# Side-chain changes in a minibinder for the p-cumate 2,3-dioxygenase beta subunit

An exposed β-strand poses a twofold chemical problem: its backbone needs hydrogen-bond partners, while its nonpolar side chains need cover from water. On the beta subunit of *Bradyrhizobium* p-cumate 2,3-dioxygenase, a 66-residue minibinder meets such a strand amid loops rich in polar and charged groups. All structures and binding outcomes here come from computation, not from experiment.

Target sequence: MSTASLRSEIEDFLYREASLLDGWQLDEWLGLFAPDTFYGVPSPDAPDSNSDRSLYLIADDQTRLADRVTQLLGKEVWAERPRSRTRRMITNVVPNETANGDIEVWSNFALYRTRLDKIGVFFGRHNHLLQRVKGGFSIRRRLSVLDLESLQSVGKISFIL

Starting binder: NNNRKWYRYSIYIRYYEDGPIPREEEVEFYARAPFSDETVEEVVKEILRILGIDPENVIGVKVRPD

Predicted starting complex, target first:
């Protein structure tokens, strides 16, 4: 498969993921993840997100991610009641095949969020590690790396980035 | 990242923001290594920075492992 063809296929996957998240279709979104997956959000402005001293705001294996989705969809979660309205823009998609056939993907994201008449913009890069499966891709790793210095201006991340 | 152990912690922060009634925040965070008494102060300072909470307004902090 040519690089341009692979990028187009990956873009379609990422746009579908963004659409699921913007629509709060979190059960379907969760179904995109592999059993051995990792979902992580390093803390903002961290100098070395892979060191033993780095902090993550979210660091989920499949079990914790499923629990997070259940909590977010629950009727008793006041932090997202009413739910945030989000609009994700995904650009600058750069796929790179790894030695074992998985595809590492960097992309830029901008997420516009409104809730209770407040507007915030979360932006940075996503890193996906994708495995080809029948009918598409499965997510083995999803990182959201914020280009923010802190959360002071945008508020808490009470939703999926 | 995928295979490394993660330690989950909750931090409870009482602080003044706008007036005489304190606020309470509970925040979860994750680290690659367990915290010692020596390192927890640095972690608390970093969490306060991330949340935009002025350390001079903080009246109580508790850090609990999962």
């Amino acid at each position: 498969m040519s690089t341009a063809s692979l990028r187009s296929e990956i873009e379609d996957f990422l746009y579908r993921e963004a659409s699921l998240l913007d629509g709060w279709q979190l059960d379907e979104w969760l179904g995109l993840f592999a059993p051995d997956t990792f979902y992580g959000v390093p803390s903002p402005d961290a100098p070395d997100s892979n060191s033993d001293r780095s902090l993550y705001l979210i660091a989920d294996d499949q079990t914790r991610l499923a629990d997070r989705v259940t909590q977010l969809l629950g009727k008793e979660v006041w932090a997202e009641r009413p739910r945030s309205r989000t609009r994700r823009m995904i650009t600058n998609v750069v796929p790179n095949e790894t030695a074992n056939g998985d595809i590492e993907v960097w992309s830029n994201f901008a997420l516009y969020r409104t809730r209770l008449d407040k507007i915030g913009v979360f932006f940075g890069r996503h890193n996906h590690l994708l495995q080809r499966v029948k009918g598409g891709f499965s997510i083995r790793r999803r990182l959201s790396v914020l280009d923010l210095e802190s959360l002071q201006s945008v508020g808490k991340i009470s939703f999926i980035l | 990242n995928n295979n490394r152990k993660w330690y989950r912690y909750s931090i409870y922060i009482r602080y003044y923001e706008d007036g005489p009634i304190p606020r309470e925040e509970e925040v979860e965070f994750y680290a690659r290594a367990p915290f010692s008494d020596e390192t927890v102060e640095e972690v608390v300072k970093e969490i306060l920075r991330i949340l935009g909470i002025d350390p001079e307004n903080v009246i109580g902090v508790k850090v609990r492992p999962d």

At the outset, the binder's second strand pairs with target Tyr56 through Tyr30, while its helix lies across target Leu55 and reaches Pro44 and Leu151. Each step applies changes to the reference, the best design up to that point.

## 1. N3A/R32K

The N3A/R32K variant is predicted to gain affinity and becomes the reference. Binder loop residue Arg32 only skims the target loop around Asp52, whereas Lys32 donates a hydrogen bond to the backbone of target Ser49. Position 3 makes no lasting contact in either form, so the lysine is the likelier cause, although it is not tested alone.

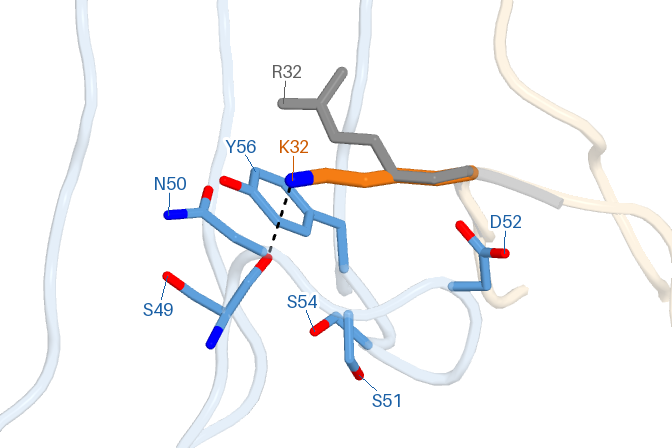
R32K beside target Ser49, Asp52 and Tyr56, with the old side chain gray, the new one orange and target residues blue. These views use one predicted model apiece and draw its polar contacts as dashes; a bond that most other predictions lack is treated as absent in the text.

## 2. F29Y/E42S

Our model estimates that F29Y/E42S greatly diminishes binding. On the binder strand, Tyr29 retains the contacts of Phe29 with target Leu55 and Leu57, but brings a hydroxyl to these nonpolar partners. On the helix, Ser42 gives up the salt bridge from Glu42 to target Arg53. Binder Phe35 and Val43 also lose hold of Leu55. Either change could be responsible.

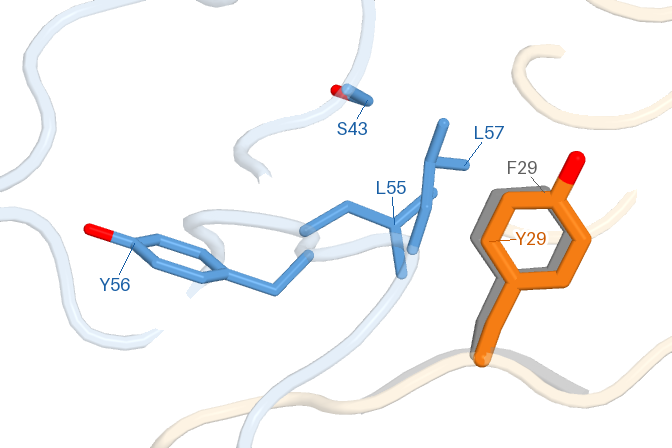
F29Y with target Leu55, Tyr56 and Leu57.

## 3. I47A

The I47A variant is a better predicted binder than the reference and replaces it. Helix residue Ile47 only grazes target Leu55, and Ala47 has no persistent contact. Nearby, however, binder Glu46 gains a hydrogen bond to target Ser43, and Ile50 a backbone bond to target Gln152. Binder Arg8 also no longer lies near the like-charged target Arg64. Removing bulk may let the helix seat more favorably, despite a few lost nonpolar contacts.

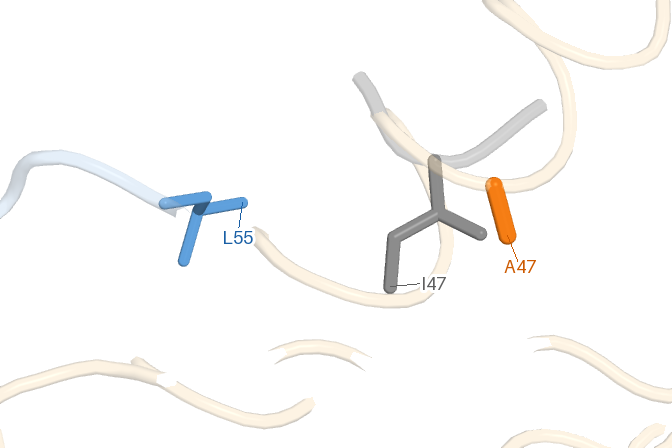
I47A near target Leu55.

## 4. A33R/R49N

The A33R/R49N variant is expected to lose much of its affinity. Binder loop residue Arg33 rests against target Asp52, which alanine scarcely reaches. On the helix, however, Asn49 exchanges the hydrogen bonds from Arg49 to the target's Pro44 and Glu149 backbone for one to Asp45. Binder Glu46 now lies near that same acid, so lost bridging and charge repulsion may both contribute.

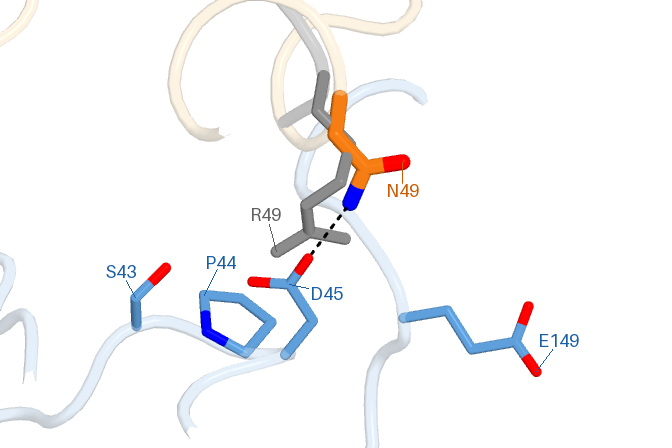
R49N with target Pro44, Asp45 and Glu149.

## 5. A31S/E46Q/I50V

Our model estimates that A31S/E46Q/I50V weakens binding. Binder strand position 31 remains marginal to the interface. Gln46 keeps the bond to target Ser43 and adds one to the Pro44 backbone, while binder Arg49 leaves that backbone and forms a salt bridge with target Asp45. Val50 gains side-chain contact with target Leu151 but loses the backbone bond to Gln152. This step cannot apportion the cost.

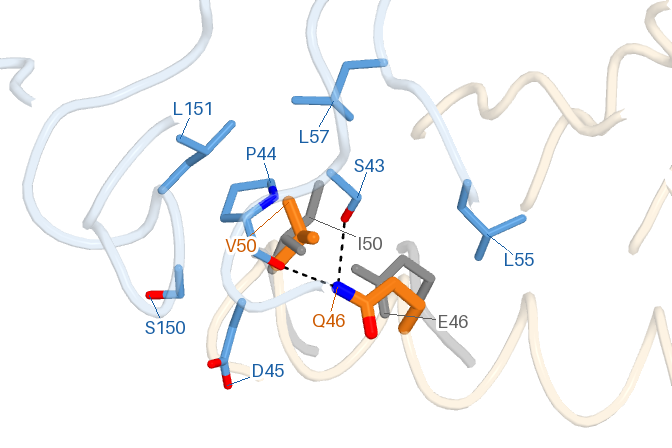
I50V and E46Q with target Ser43, Pro44, Asp45 and Leu151.

## 6. Y30F

The Y30F variant is computed to bind about as well as the reference, which is retained. Phe30 preserves the backbone pairing with target Tyr56 and lies against target residues 56–59 and Arg64. Only the hydrogen bond to target Arg68 disappears, suggesting that the hydroxyl is dispensable.

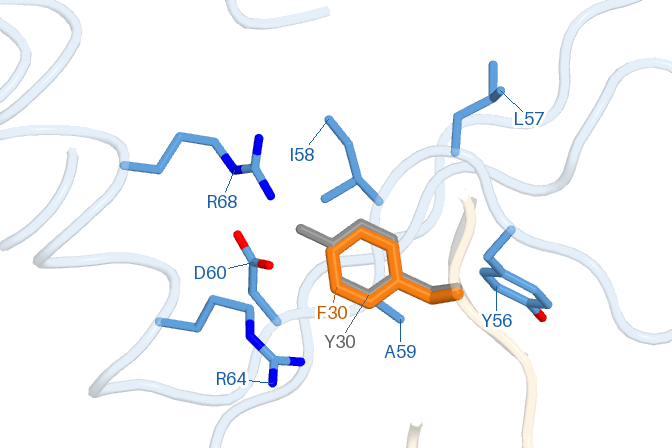
Y30F with target Tyr56 to Ala59, Arg64 and Arg68.

## 7. E26I/Y30F

The E26I/Y30F variant is predicted to keep roughly the reference's affinity and is not adopted. Binder strand position 26 bonds to target Lys156 through its backbone, which isoleucine can do equally well. Phe30 keeps its strand pairing, though here it loses side-chain contact with target Tyr56 as well as the Arg68 bond.

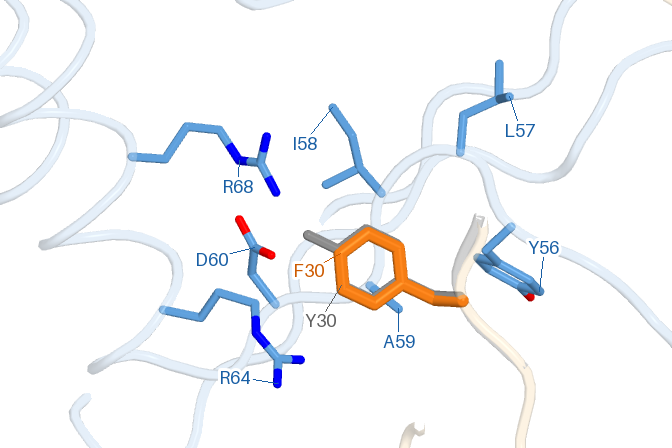
Y30F with target Tyr56, Leu57, Arg64 and Arg68.

## 8. I50R

Our model estimates that I50R sharply reduces binding. In the reference, helix residue Ile50 touches target Pro44 and makes backbone bonds to Leu151 and Gln152. With arginine, the binder cannot be placed reliably, so no new contacts can be assigned. A long, charged side chain probably fits poorly beside proline and leucine.

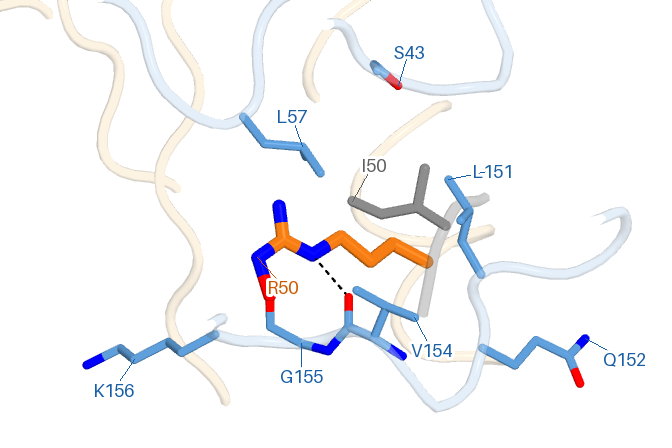
I50R with target Leu57, Leu151, Gln152 and Lys156.

## 9. E42M/E46V/I50L

The E42M/E46V/I50L variant is a far worse predicted binder than the reference. Met42 lies against target Arg53 and Leu55 but cannot form the salt bridge. Val46 retains Leu55 but cannot bond to target Ser43, and Leu50 loses the backbone bond to target Gln152. Together, the results suggest that nonpolar contact is a poor substitute for this helix's polar interactions.

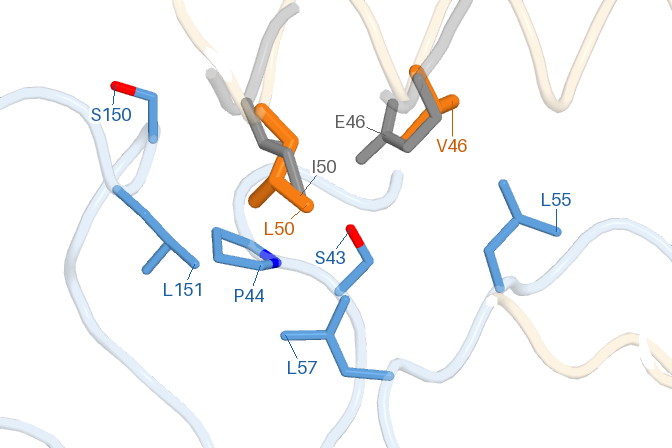
I50L and E46V with target Ser43, Pro44, Leu55 and Leu151.

## 10. N2E

The N2E variant is expected to match the reference in affinity and is not kept. Asn2, in the binder's N-terminal loop, touches target Phe38, whereas Glu2 finds no stable partner. This peripheral contact appears to be worth little.

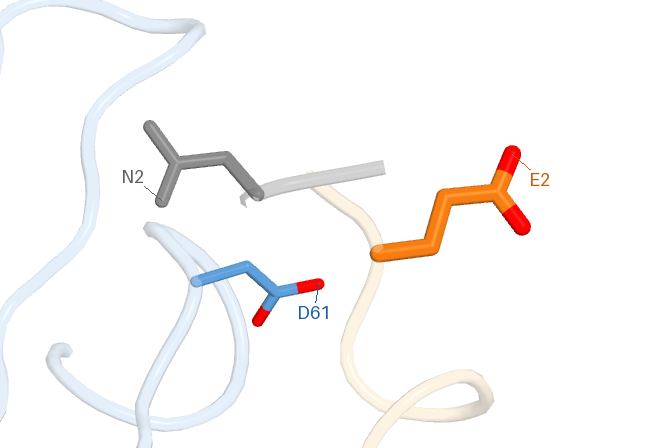
N2E near target Asp61, with the old binder overlaid on the new pose.

## 11. W6F/Y30K/V43F

Our model estimates that W6F/Y30K/V43F greatly diminishes binding. Binder loop residue Phe6 still meets target Phe38, Tyr56 and Ala59, and helix residue Phe43 still meets Leu55. Lys30 keeps the strand pairing and bonds to the target Leu57 backbone, but of the tyrosine's broad nonpolar contact only Ala59 remains. Losing that ring is a plausible cause, although extra bulk at position 43 may also disturb the helix.

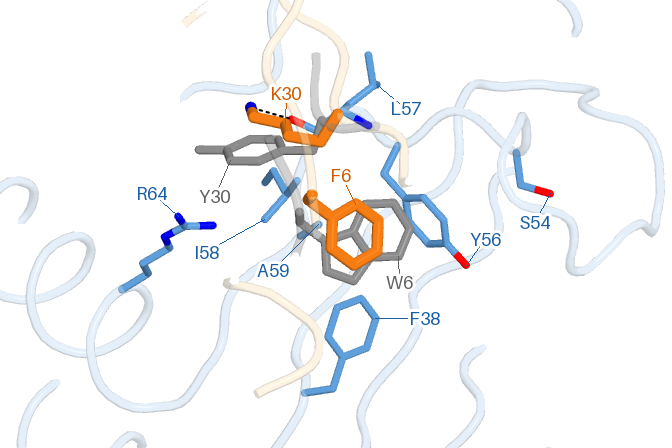
Y30K and W6F with target Phe38, Tyr56, Leu57 and Ala59.

## 12. E28F/R49P

The E28F/R49P variant is predicted to bind far worse than the reference, and in a different pose. Binder Glu28 is marginal to the interface, but Phe28 assumes the role of Tyr30, pairing with target Tyr56 and covering residues 56–59 and Arg64. This suggests a slip in strand register. Pro49 loses the arginine's bonds to target Pro44 and Glu149 and, lacking an amide hydrogen, may distort the helix.

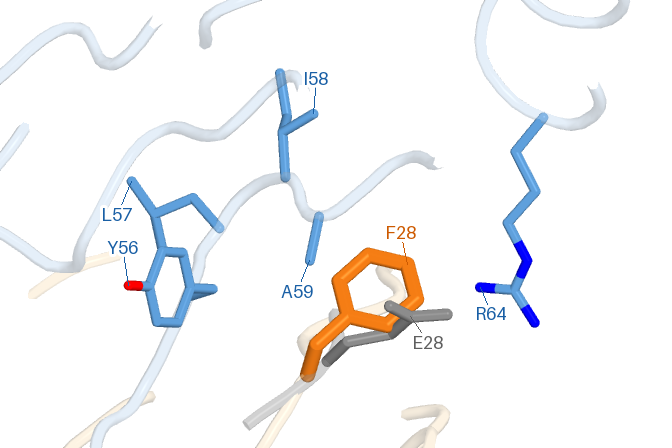
E28F with target Tyr56 to Ala59 and Arg64, with the old binder overlaid on the new pose.

## 13. E26I

The E26I variant is predicted to hold its affinity, leaving the reference in place. The backbone bond to target Lys156 persists, consistent with the binder's glutamate side chain adding little here.

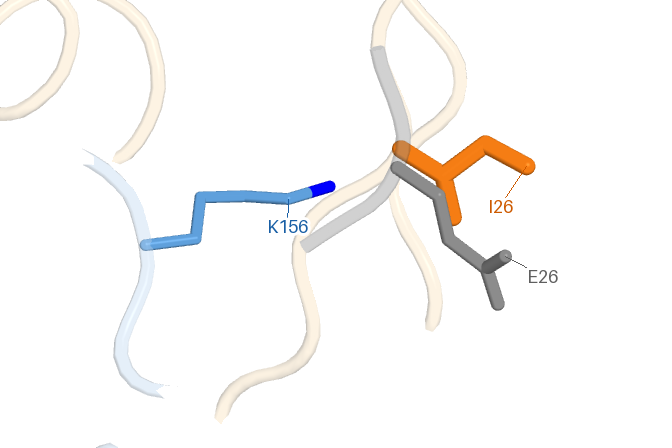
E26I beside target Lys156.

## 14. W6F/Y30F/T39F

Our model estimates that W6F/Y30F/T39F boosts binding, and all three changes enter the reference. Phe6 and Phe30 preserve the nonpolar contacts of their predecessors. On the helix, Thr39 has no regular partner, whereas Phe39 reaches target Arg53 and Leu55; an aromatic face suits both arginine and leucine. Binder Lys32 also gains a backbone bond to target Asp52, and Ala33 settles against Asp52 and Arg53. Since Y30F alone is neutral, T39F is the likeliest contributor, though it is not separated from the others.

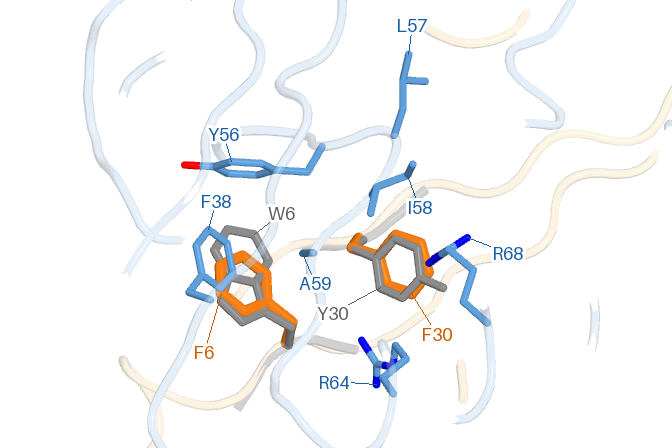
Y30F and W6F with target Phe38, Tyr56, Ala59 and Arg64.

## 15. E26I

On this background, the E26I variant is again about as good a predicted binder as the reference, and Glu26 stays. Either residue supplies the backbone bond to target Lys156.

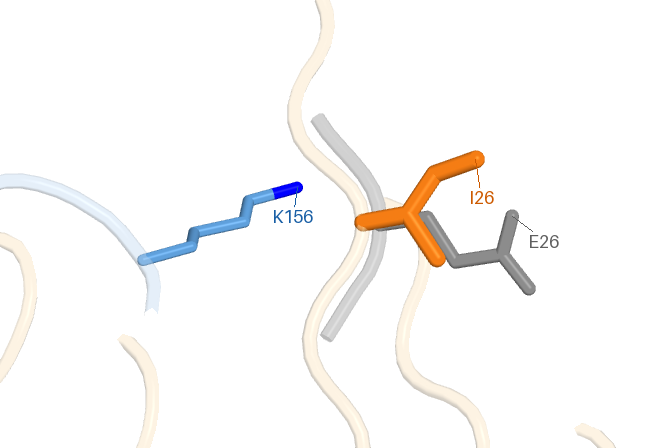
E26I and target Lys156.

## 16. N1S

The N1S variant is expected to retain the reference's affinity and is not carried forward. Neither residue at the binder's N-terminus engages the target consistently.

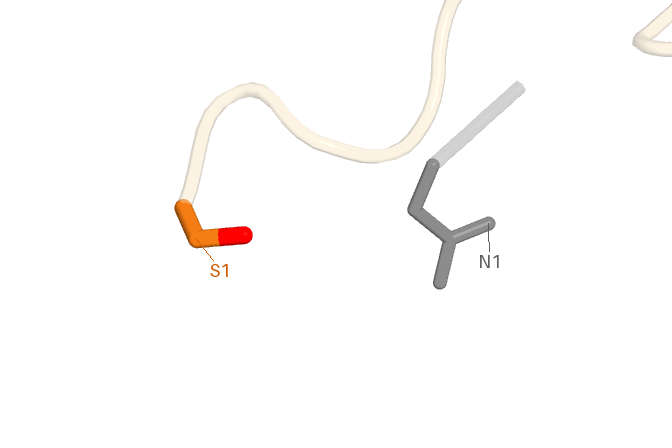
N1S, with the old binder overlaid on the new pose and no target residue close enough to draw.

## 17. N1S/A47M/R49K

Our model estimates that N1S/A47M/R49K lowers binding. Ser1 again has no partner. Met47 reaches target Leu55, but binder Phe29 loses contact with target Leu57. Lys49 keeps the positive charge yet loses the backbone bonds to target Pro44 and Glu149, perhaps because one amine cannot span them as a guanidinium does. Renewed bulk at 47 and the missing arginine could each contribute.

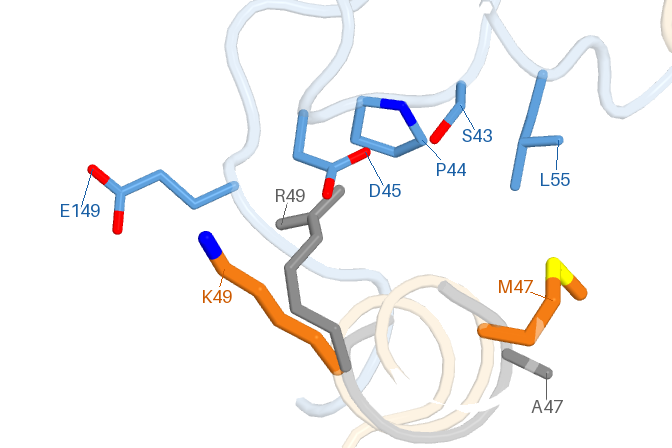
R49K and A47M with target Pro44, Asp45, Leu55 and Glu149.

## 18. I50V

The I50V variant is computed to bind about as well as the reference, so Ile50 stays. Val50 keeps its contact with target Pro44 and its backbone bond to Leu151, trading the Gln152 bond for side-chain contact with Leu151. This hints that the loss in step 5 arises from A31S or E46Q, although the backgrounds differ.

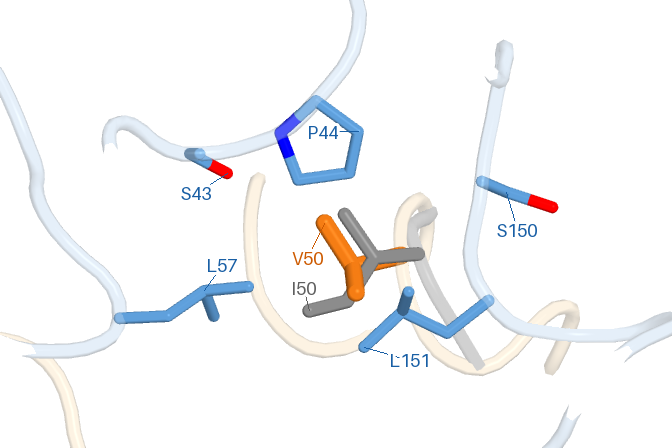
I50V with target Pro44, Leu57 and Leu151.

## The resulting design

The best design is that of step 14, carrying N3A/W6F/Y30F/R32K/T39F/I47A. It is predicted to bind far better than the start, with a confidently modelled interface.

Final binder: NNARKFYRYSIYIRYYEDGPIPREEEVEFFAKAPFSDEFVEEVVKEALRILGIDPENVIGVKVRPD

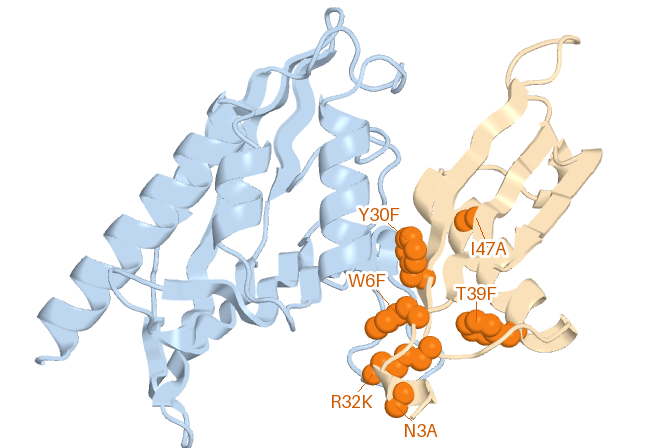
The final complex, with the target pale blue, the binder pale orange and side chains that differ from the start as orange spheres.

## What the target wants

The predictions favor a binder strand paired with target Tyr56, with tyrosine or phenylalanine at position 30 and an aromatic residue at 6 covering Phe38, Tyr56 and Ala59. In the best model, binder Phe29, Phe39 and Val43 surround target Leu55, and loop residues 32 and 33 make backbone bonds to target Asp52.

The favored helix combines polar and nonpolar groups. Binder Glu38 and Glu42 pair with target Arg53, Glu46 bonds to Ser43, and Arg49 bridges the Pro44 and Glu149 backbone. Position 47 does best small, and position 50 accepts isoleucine or valine. Binder Glu25 adds a salt bridge to target Lys156, while positions 1, 2 and 26 tolerate the changes tried.

The clearest change to avoid is arginine at 50. Replacing Glu42, Glu46 or Arg49, or introducing Lys30 or Phe28, also accompanies weaker predicted binding, although each is tested only alongside other changes.